# An antibody Fv against a CXXX repeat peptide modification system protein

The target is a CXXX repeat peptide modification system protein from Eubacteriales, possibly a single domain of it.

Target sequence: MMNHIKVGKVTVAEKNFMLPIYNRRASLEELILTVSEKVHPDLYGKINNDLASTRIEYDNWWQKMQQKYSWKVNQNGYWIMDFNTCEVMLNEECEQANV

Starting heavy (HC) and light (LC) variable domains, each numbered sequentially: VH: QVQLVQSGGGVVQPRRSLRLSCAASGFTFSDYEMHWVRQAPGKGLEWVAVISDKIKLKYYADSVKGRFTVSRDNSKNTLYLQMNSLRAEDTSVYYCARGSGGGGGGPPPMSFFGTWGQGTLVTVSS VL: QPVLTQPPSASGSPGQRVTISCSGSSSDIGTNFINWYQQLPGTAPKLLIYSNNNRASGVPDRFSGSKSGTSASLAISGLQSEDEAVYYCAAPLLSITDAWVFGGGTKLTVL

In silico complex, binder last:
Amino acid sequence: MMNHIKVGKVTVAEKNFMLPIYNRRASLEELILTVSEKVHPDLYGKINNDLASTRIEYDNWWQKMQQKYSWKVNQNGYWIMDFNTCEVMLNEECEQANV
Amino acid sequence: QVQLVQSGGGVVQPRRSLRLSCAASGFTFSDYEMHWVRQAPGKGLEWVAVISDKIKLKYYADSVKGRFTVSRDNSKNTLYLQMNSLRAEDTSVYYCARGSGGGGGGPPPMSFFGTWGQGTLVTVSS
Amino acid sequence: QPVLTQPPSASGSPGQRVTISCSGSSSDIGTNFINWYQQLPGTAPKLLIYSNNNRASGVPDRFSGSKSGTSASLAISGLQSEDEAVYYCAAPLLSITDAWVFGGGTKLTVL
């Protein structure tokens, strides 16, 4: 079970920078599932290379946000951004039985 | 309690095959990238392979590419490493490790191996 | 082949401060996310520092990480006998998504 904790927000400009990167990553991840590496090795390779470079842009943006805002982190969780509100949530595993 | 419990190691002859398992508990397995890291006796850590969360993309170190296959069964919360054409230099303790989470959102760029299995010794010996 | 370079060994007496360096040998290594791991004898590695300077849960504040340019450093102040271990840095490989490279490890001896 996941807890959602609001940790902060980004600016609209920061969200607008990430939105195309996020959409490109999501599209490439869906696309590559439809292509057989055995049947179409060149197309698969091109999609895979694009995905790798897009993941680098994605990770670099999150690193910049971490450096700028220093939001709460959890080793057993991850951040999600709401692109409508620019809010950033920490999703973490619920540990109700461990109190 | 995030936990990774490994099994499947042993002593095998060169050119034979072995499959390692890593059973996960205490977290949403399908949300996380999973990795294999190995350590030859008396040596340092060597990254071996990664399998992405839900899309099952796979990447390998050059030293094992073409011989090893990483896979996962998200319904059983289990990570696998199929090792074929084993060589003496593959002798190592093999660790599974949890990588980044990020399902439909994005993990922060805090990719790290925060949870490790206990390690499984594989010895390739004639 | 991409390499993270660490000194093979380091030493210090109890109470002293020791630093361990880590530098990339190639532009293919993303030094923006240096992690540090401690491996005590006979055990699995344990995360110490993630994203250059964030301590993992349960790690004493006498462990600290820093990064300057393409070099990273792990500092251990107030050195204790239980700190005797091998310390590894790790960084992402920029040419392959989600792949990582480890440094060669630094064996810390507490005198």

All structures and binding effects here are model predictions, untested by experiment.

## Loops of both chains

The first variant combines HC Lys54Arg, HC Pro107Gly and LC Thr97Pro. HC Lys54 has no stable contact, HC Pro107 grazes target Tyr58, Trp62 and Trp79, and LC Thr97 brushes target Arg55. Predicted binding is improved, and this becomes the working design. The pose shifts: HC Gly107 hydrogen-bonds backbone to backbone with target Trp79, LC Pro97 packs against target Ala52, Arg55 and Ile56, and HC Arg54 stays free. Glycine can donate a backbone hydrogen bond where proline cannot, which may help, though no replacement is isolated.

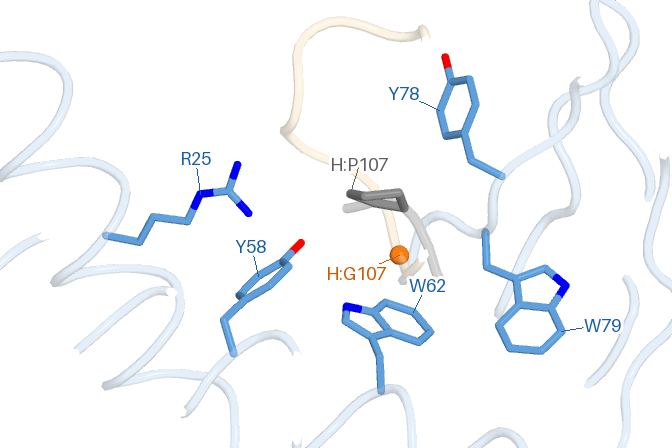
HC Pro107Gly, with the old side chain gray, the new one orange, and target residues including Tyr58, Trp62 and Trp79 blue. Only one of the repeated predictions is pictured each time, with dashes for its possible hydrogen bonds; the discussion ignores those that don't recur across predictions.

Next come HC Tyr59Gln, LC Asn54Ile and LC Ser95Val. The original residues lightly touch target Asn48 and Ala52, Val73, and Ile56, respectively. Predicted affinity falls. LC Ile54 packs on target Val73 and LC Val95 remains peripheral, while HC Gln59 loses contact, possibly outweighing the added packing.

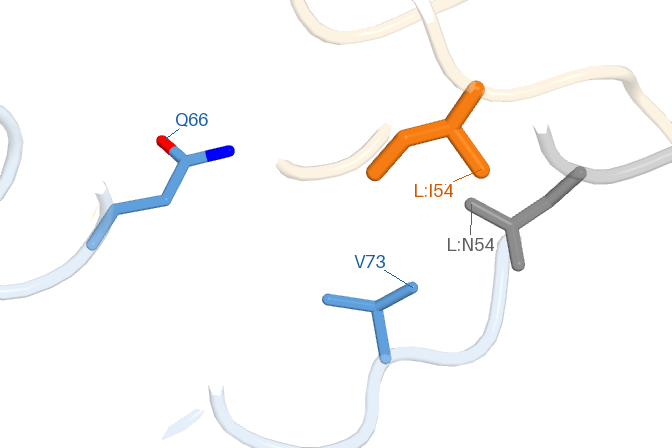
LC Asn54Ile with target Gln66 and Val73.

Another variant carries HC Gly26Trp, HC Gly104Glu and LC Phe33Arg. HC Gly26 skims target Gln96, HC Gly104 bonds through its backbone to target Arg25, and LC Phe33 lies against target Gln63 and Gln66. The combination is predicted to be neutral and is set aside. HC Trp26 only grazes target Asn98, HC Glu104 has no lasting partner, and LC Arg33 just reaches target Gln66. The contacts do not explain why these losses are tolerated.

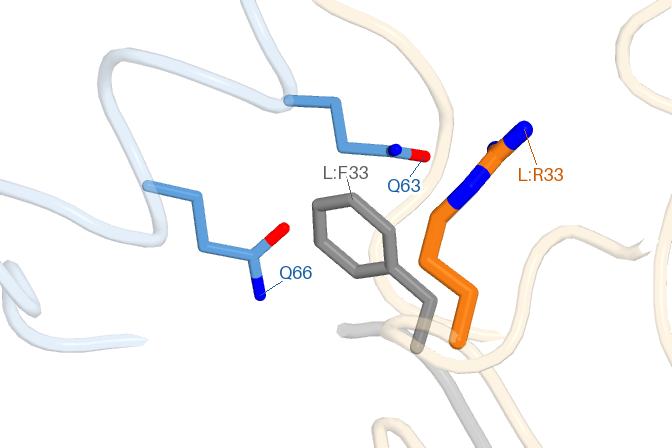
LC Phe33Arg with target Gln63 and Gln66.

## CDR-H2 and CDR-H3

HC Leu57Lys replaces a residue resting on target Leu51, and HC Ser111Asn replaces one that packs on target Gln75 and hydrogen-bonds to its backbone. The pair is predicted to diminish binding. In a shifted pose, HC Lys57 forms a salt bridge with target Glu29 and packs on Leu33, while HC Asn111 bonds to the target Gly77 backbone. An exposed salt bridge may poorly repay lost hydrophobic packing, but either replacement could be responsible.

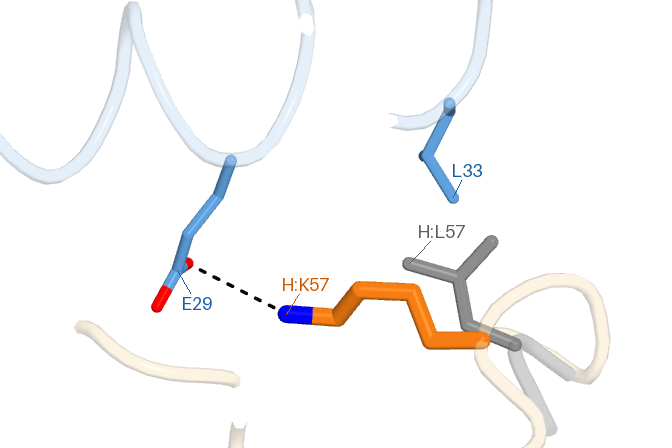
HC Leu57Lys with target Glu29 and Leu33, the old binder overlaid on the new pose.

HC Tyr59Leu, made alone, removes the ring that brushes target Asn48 and Ala52. Predicted affinity falls sharply. Leucine makes no stable contact, and packing is lost between HC Leu57 and target Leu51, and between LC Pro97 and target Ile56. The tyrosine may therefore brace neighboring contacts, mattering more than its own light touch suggests.

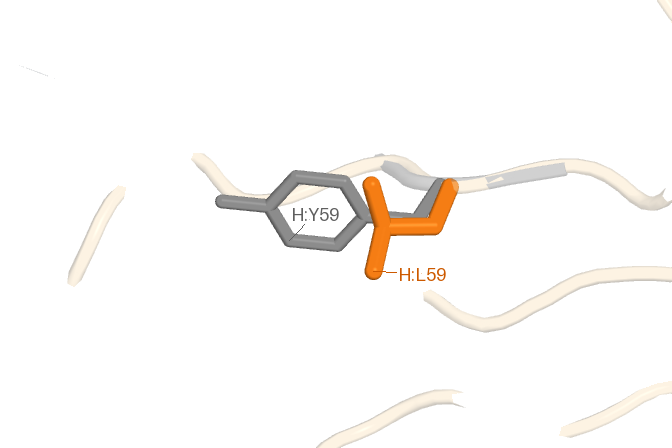
HC Tyr59Leu, the old binder overlaid on the new pose.

HC Tyr59Leu is then paired with HC Gly107Ser, at the glycine bonded to the target Trp79 backbone. This too is a much poorer predicted binder. The pose moves, and HC Ser107 trades the backbone bond for packing on target Trp62 and Trp79. Since the leucine alone is so costly, the serine can only be said not to rescue it.

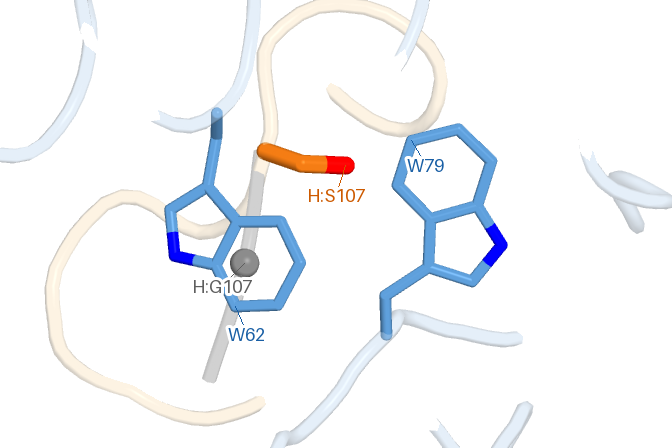
HC Gly107Ser with target Trp62 and Trp79.

## Around target Gln63, Gln66 and Gln75

LC Ser57Ile alters a CDR-L2 residue whose backbone hydrogen-bonds to target Gln75. Predicted binding is unchanged, and serine stays. Isoleucine keeps the bond and adds packing on the same glutamine, suggesting that the main chain does the useful work here.

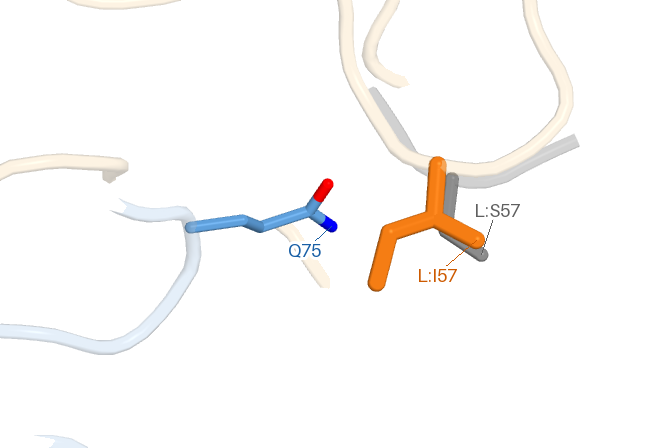
LC Ser57Ile with target Gln75.

The next variant joins HC Gly102Tyr, LC Phe33Glu and LC Tyr50Thr. HC Gly102 grazes target Tyr78, and LC Phe33 covers target Gln63 and Gln66. The framework residue LC Tyr50 packs on target Asn74 and Gln75 and bonds to the latter's backbone. The set is predicted to be strongly deleterious. In an altered pose, HC Tyr102 packs on target Tyr58 and bonds to Asp59, but LC Glu33 and LC Thr50 scarcely reach the target. Losing both LC rings probably outweighs these gains.

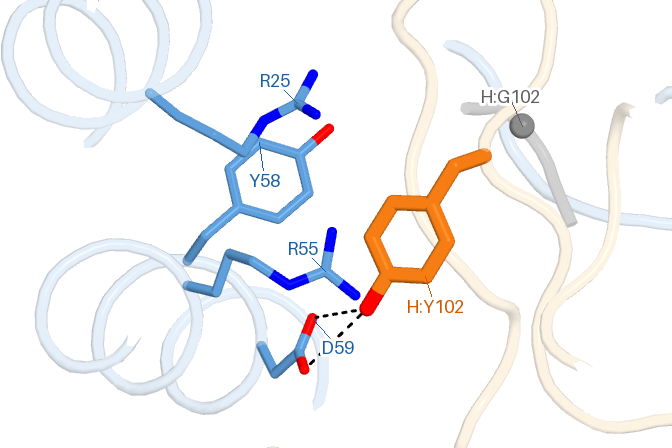
HC Gly102Tyr with target Arg25, Arg55, Tyr58 and Asp59, the old binder overlaid on the new pose.

LC Phe33Glu alone tests the ring on target Gln63 and Gln66. Predicted binding is reduced, though less severely. Glutamate keeps only a glancing contact with Gln66. Because a variant with arginine here was tolerated, negative charge near target Asp59 may matter alongside the lost packing.

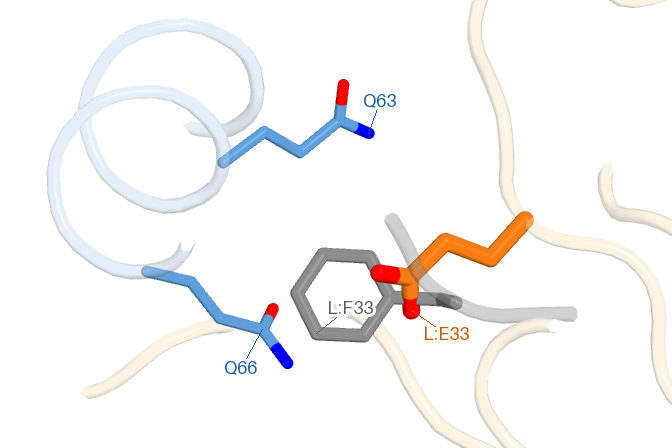
LC Phe33Glu with target Gln63 and Gln66.

HC Gly102Phe and LC Gly30Lys add side chains where glycines skim target Tyr78 and Gln63, respectively. The result is predicted to be neutral, so neither is kept. HC Phe102 packs on Tyr78, while LC Lys30 packs on Gln63 and forms a salt bridge with target Asp59. Lost flexibility and the cost of shedding water may cancel these gains.

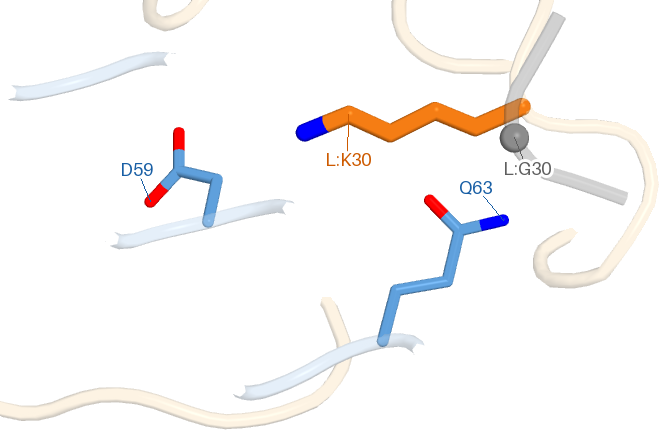
LC Gly30Lys with target Asp59 and Gln63.

## CDR-H2 and CDR-L1

HC Ile55Leu changes a residue packed on target Glu29, and LC Asp28Asn changes one without a steady partner. Predicted affinity rises, and both enter the working design. HC Leu55 now contacts target Leu33 as well as Glu29, and LC Phe33 gains packing on target Trp79. Leucine's different branching may suit this helix, although LC Asn28, still out of contact, could contribute by removing a charge.

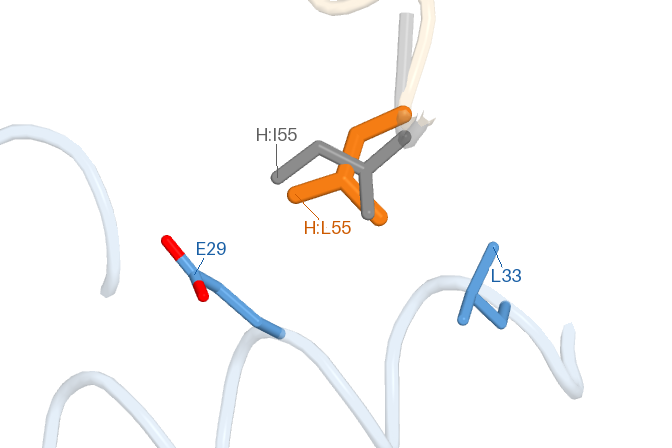
HC Ile55Leu with target Glu29 and Leu33.

LC Asn32Leu replaces an amide residue that hydrogen-bonds with target Gln63 and Gln66 and packs on Gln66 and Gln67. It is predicted to be deleterious. Leucine only brushes Gln63 and Gln66. Despite its similar size, it lacks the side-chain donor and acceptor that this polar patch appears to need.

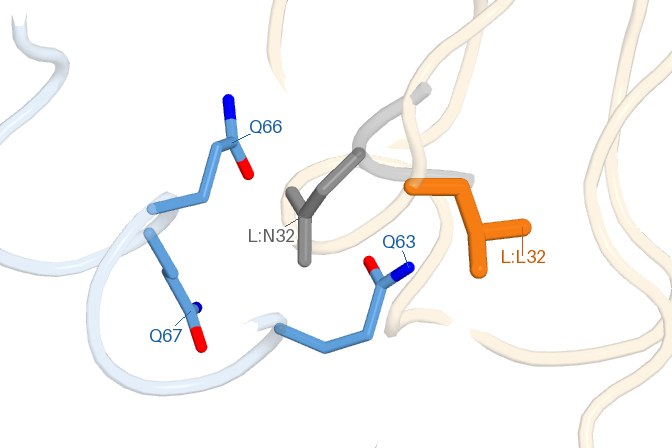
LC Asn32Leu with target Gln63, Gln66 and Gln67.

HC Arg54Lys restores the starting residue where arginine now grazes target Leu33. Predicted binding is essentially the same, and arginine is retained. Lysine finds no stable partner, and LC Phe33 loses its packing on target Trp79. The choice of basic residue here probably contributed little to the first variant's gain.

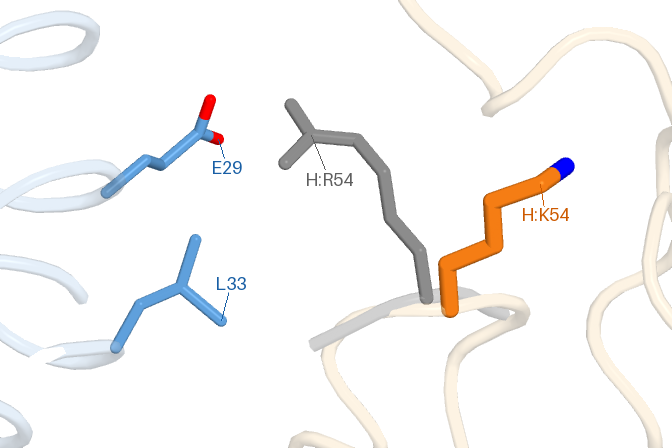
HC Arg54Lys with target Glu29 and Leu33.

HC Tyr59Arg comes with LC Ser51Gln. The tyrosine lightly touches target Asn48 and Ala52, and the serine target Val73. Predicted affinity drops steeply. The pose shifts, both new side chains make only marginal contacts, and HC Leu55 leaves target Leu33. The replacements are not separated, but the result fits the other losses of HC Tyr59.

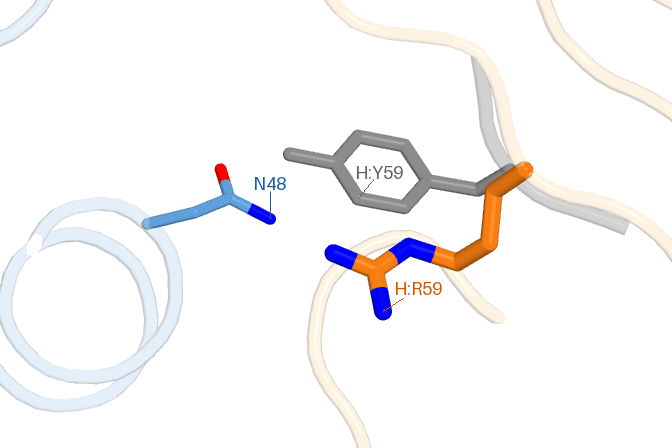
HC Tyr59Arg with target Asn48, the old binder overlaid on the new pose.

HC Leu55Gly strips away the side chain lying on target Glu29 and Leu33. The variant is a poorer predicted binder. Glycine makes no lasting contact, although HC Lys56 now packs on target Leu33 and bonds to Tyr44 and the Val35 backbone. These contacts apparently cannot replace the leucine's packing.

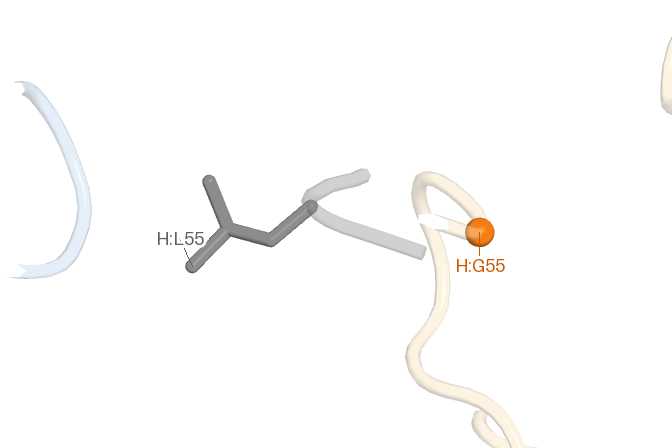
HC Leu55Gly, the old binder overlaid on the new pose.

## Target Val73 to Tyr78

HC Gly102Tyr returns with LC Ala56Thr, at residues that skim target Tyr78 and Gln75, respectively. Predicted binding is unchanged, and the working design stands. Each larger side chain packs on its existing neighbor. As with phenylalanine, a ring at HC position 102 seems tolerated without clear benefit, which points to the LC replacements in the earlier steep loss.

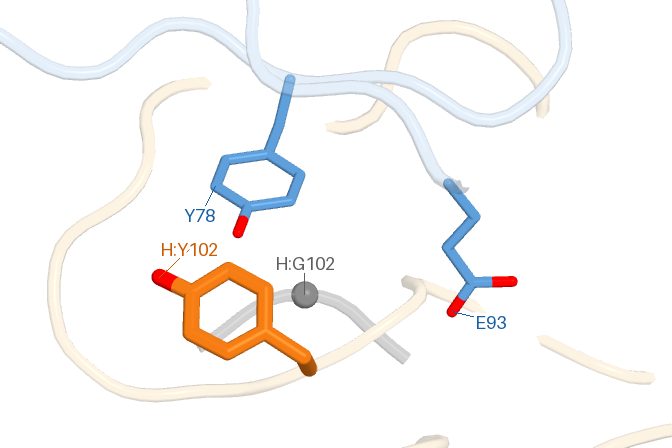
HC Gly102Tyr with target Tyr78 and Glu93.

LC Ser51Ile enlarges the CDR-L2 residue that brushes target Val73. It is predicted to boost binding and is adopted. Isoleucine packs on the valine, and a nonpolar branch plausibly covers it better than serine or glutamine can. CDR-H3 also adjusts: HC Pro108 and HC Pro109 gain packing on target Trp79 and Asp59, and HC Gly107 takes over from HC Gly105 in bonding to target Tyr58.

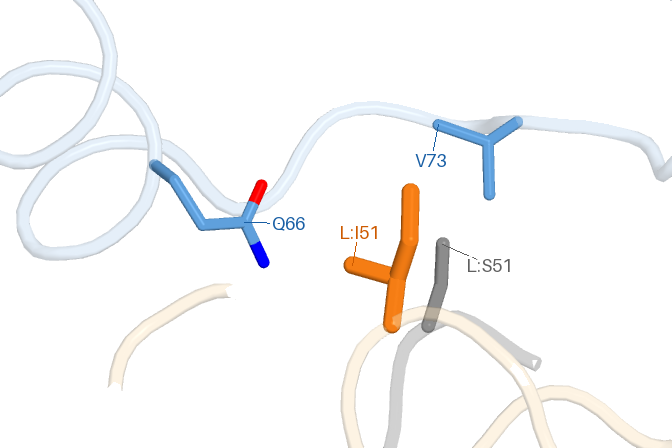
LC Ser51Ile with target Gln66 and Val73.

## The assembled interface

The best design, a far better predicted binder than the start, carries HC Lys54Arg, Ile55Leu and Pro107Gly with LC Asp28Asn, Ser51Ile and Thr97Pro.

Final sequences: VH: QVQLVQSGGGVVQPRRSLRLSCAASGFTFSDYEMHWVRQAPGKGLEWVAVISDRLKLKYYADSVKGRFTVSRDNSKNTLYLQMNSLRAEDTSVYYCARGSGGGGGGGPPMSFFGTWGQGTLVTVSS VL: QPVLTQPPSASGSPGQRVTISCSGSSSNIGTNFINWYQQLPGTAPKLLIYINNNRASGVPDRFSGSKSGTSASLAISGLQSEDEAVYYCAAPLLSIPDAWVFGGGTKLTVL

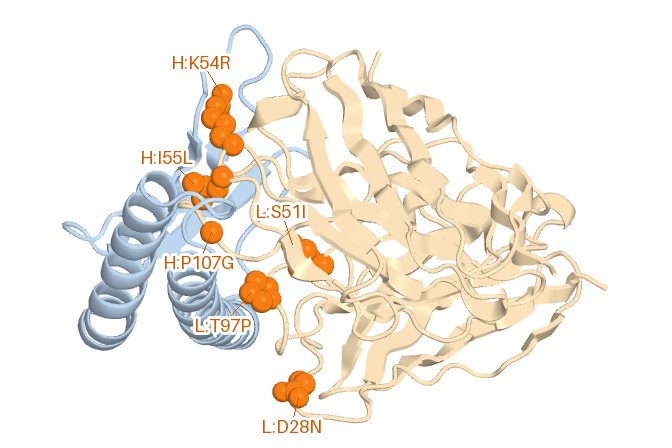
The final complex, with the target pale blue, the binder pale orange and side chains differing from the start as orange spheres.

The predictions favor nonpolar side chains on the target's hydrophobic patches: HC Leu55 on Leu33, HC Leu57 on Ile32 and Leu51, and LC Ile51 on Val73. Target Trp62 and Trp79 are covered by HC Pro108 and LC Phe33, with HC Met110 also on Trp79 and HC Gly107 bonding to its backbone. Target Gln63 favors the amide of LC Asn32, Gln75 holds the ring of LC Tyr50, and Arg55 meets LC Pro97 and the charge of LC Asp98.

The predictions also favor keeping HC Tyr59, which hydrogen-bonds to target Asn48 in the final model. They argue against glycine at HC 55, leucine at LC 32 and glutamate at LC 33, and show no clear return from extra bulk at HC 102 or LC 57.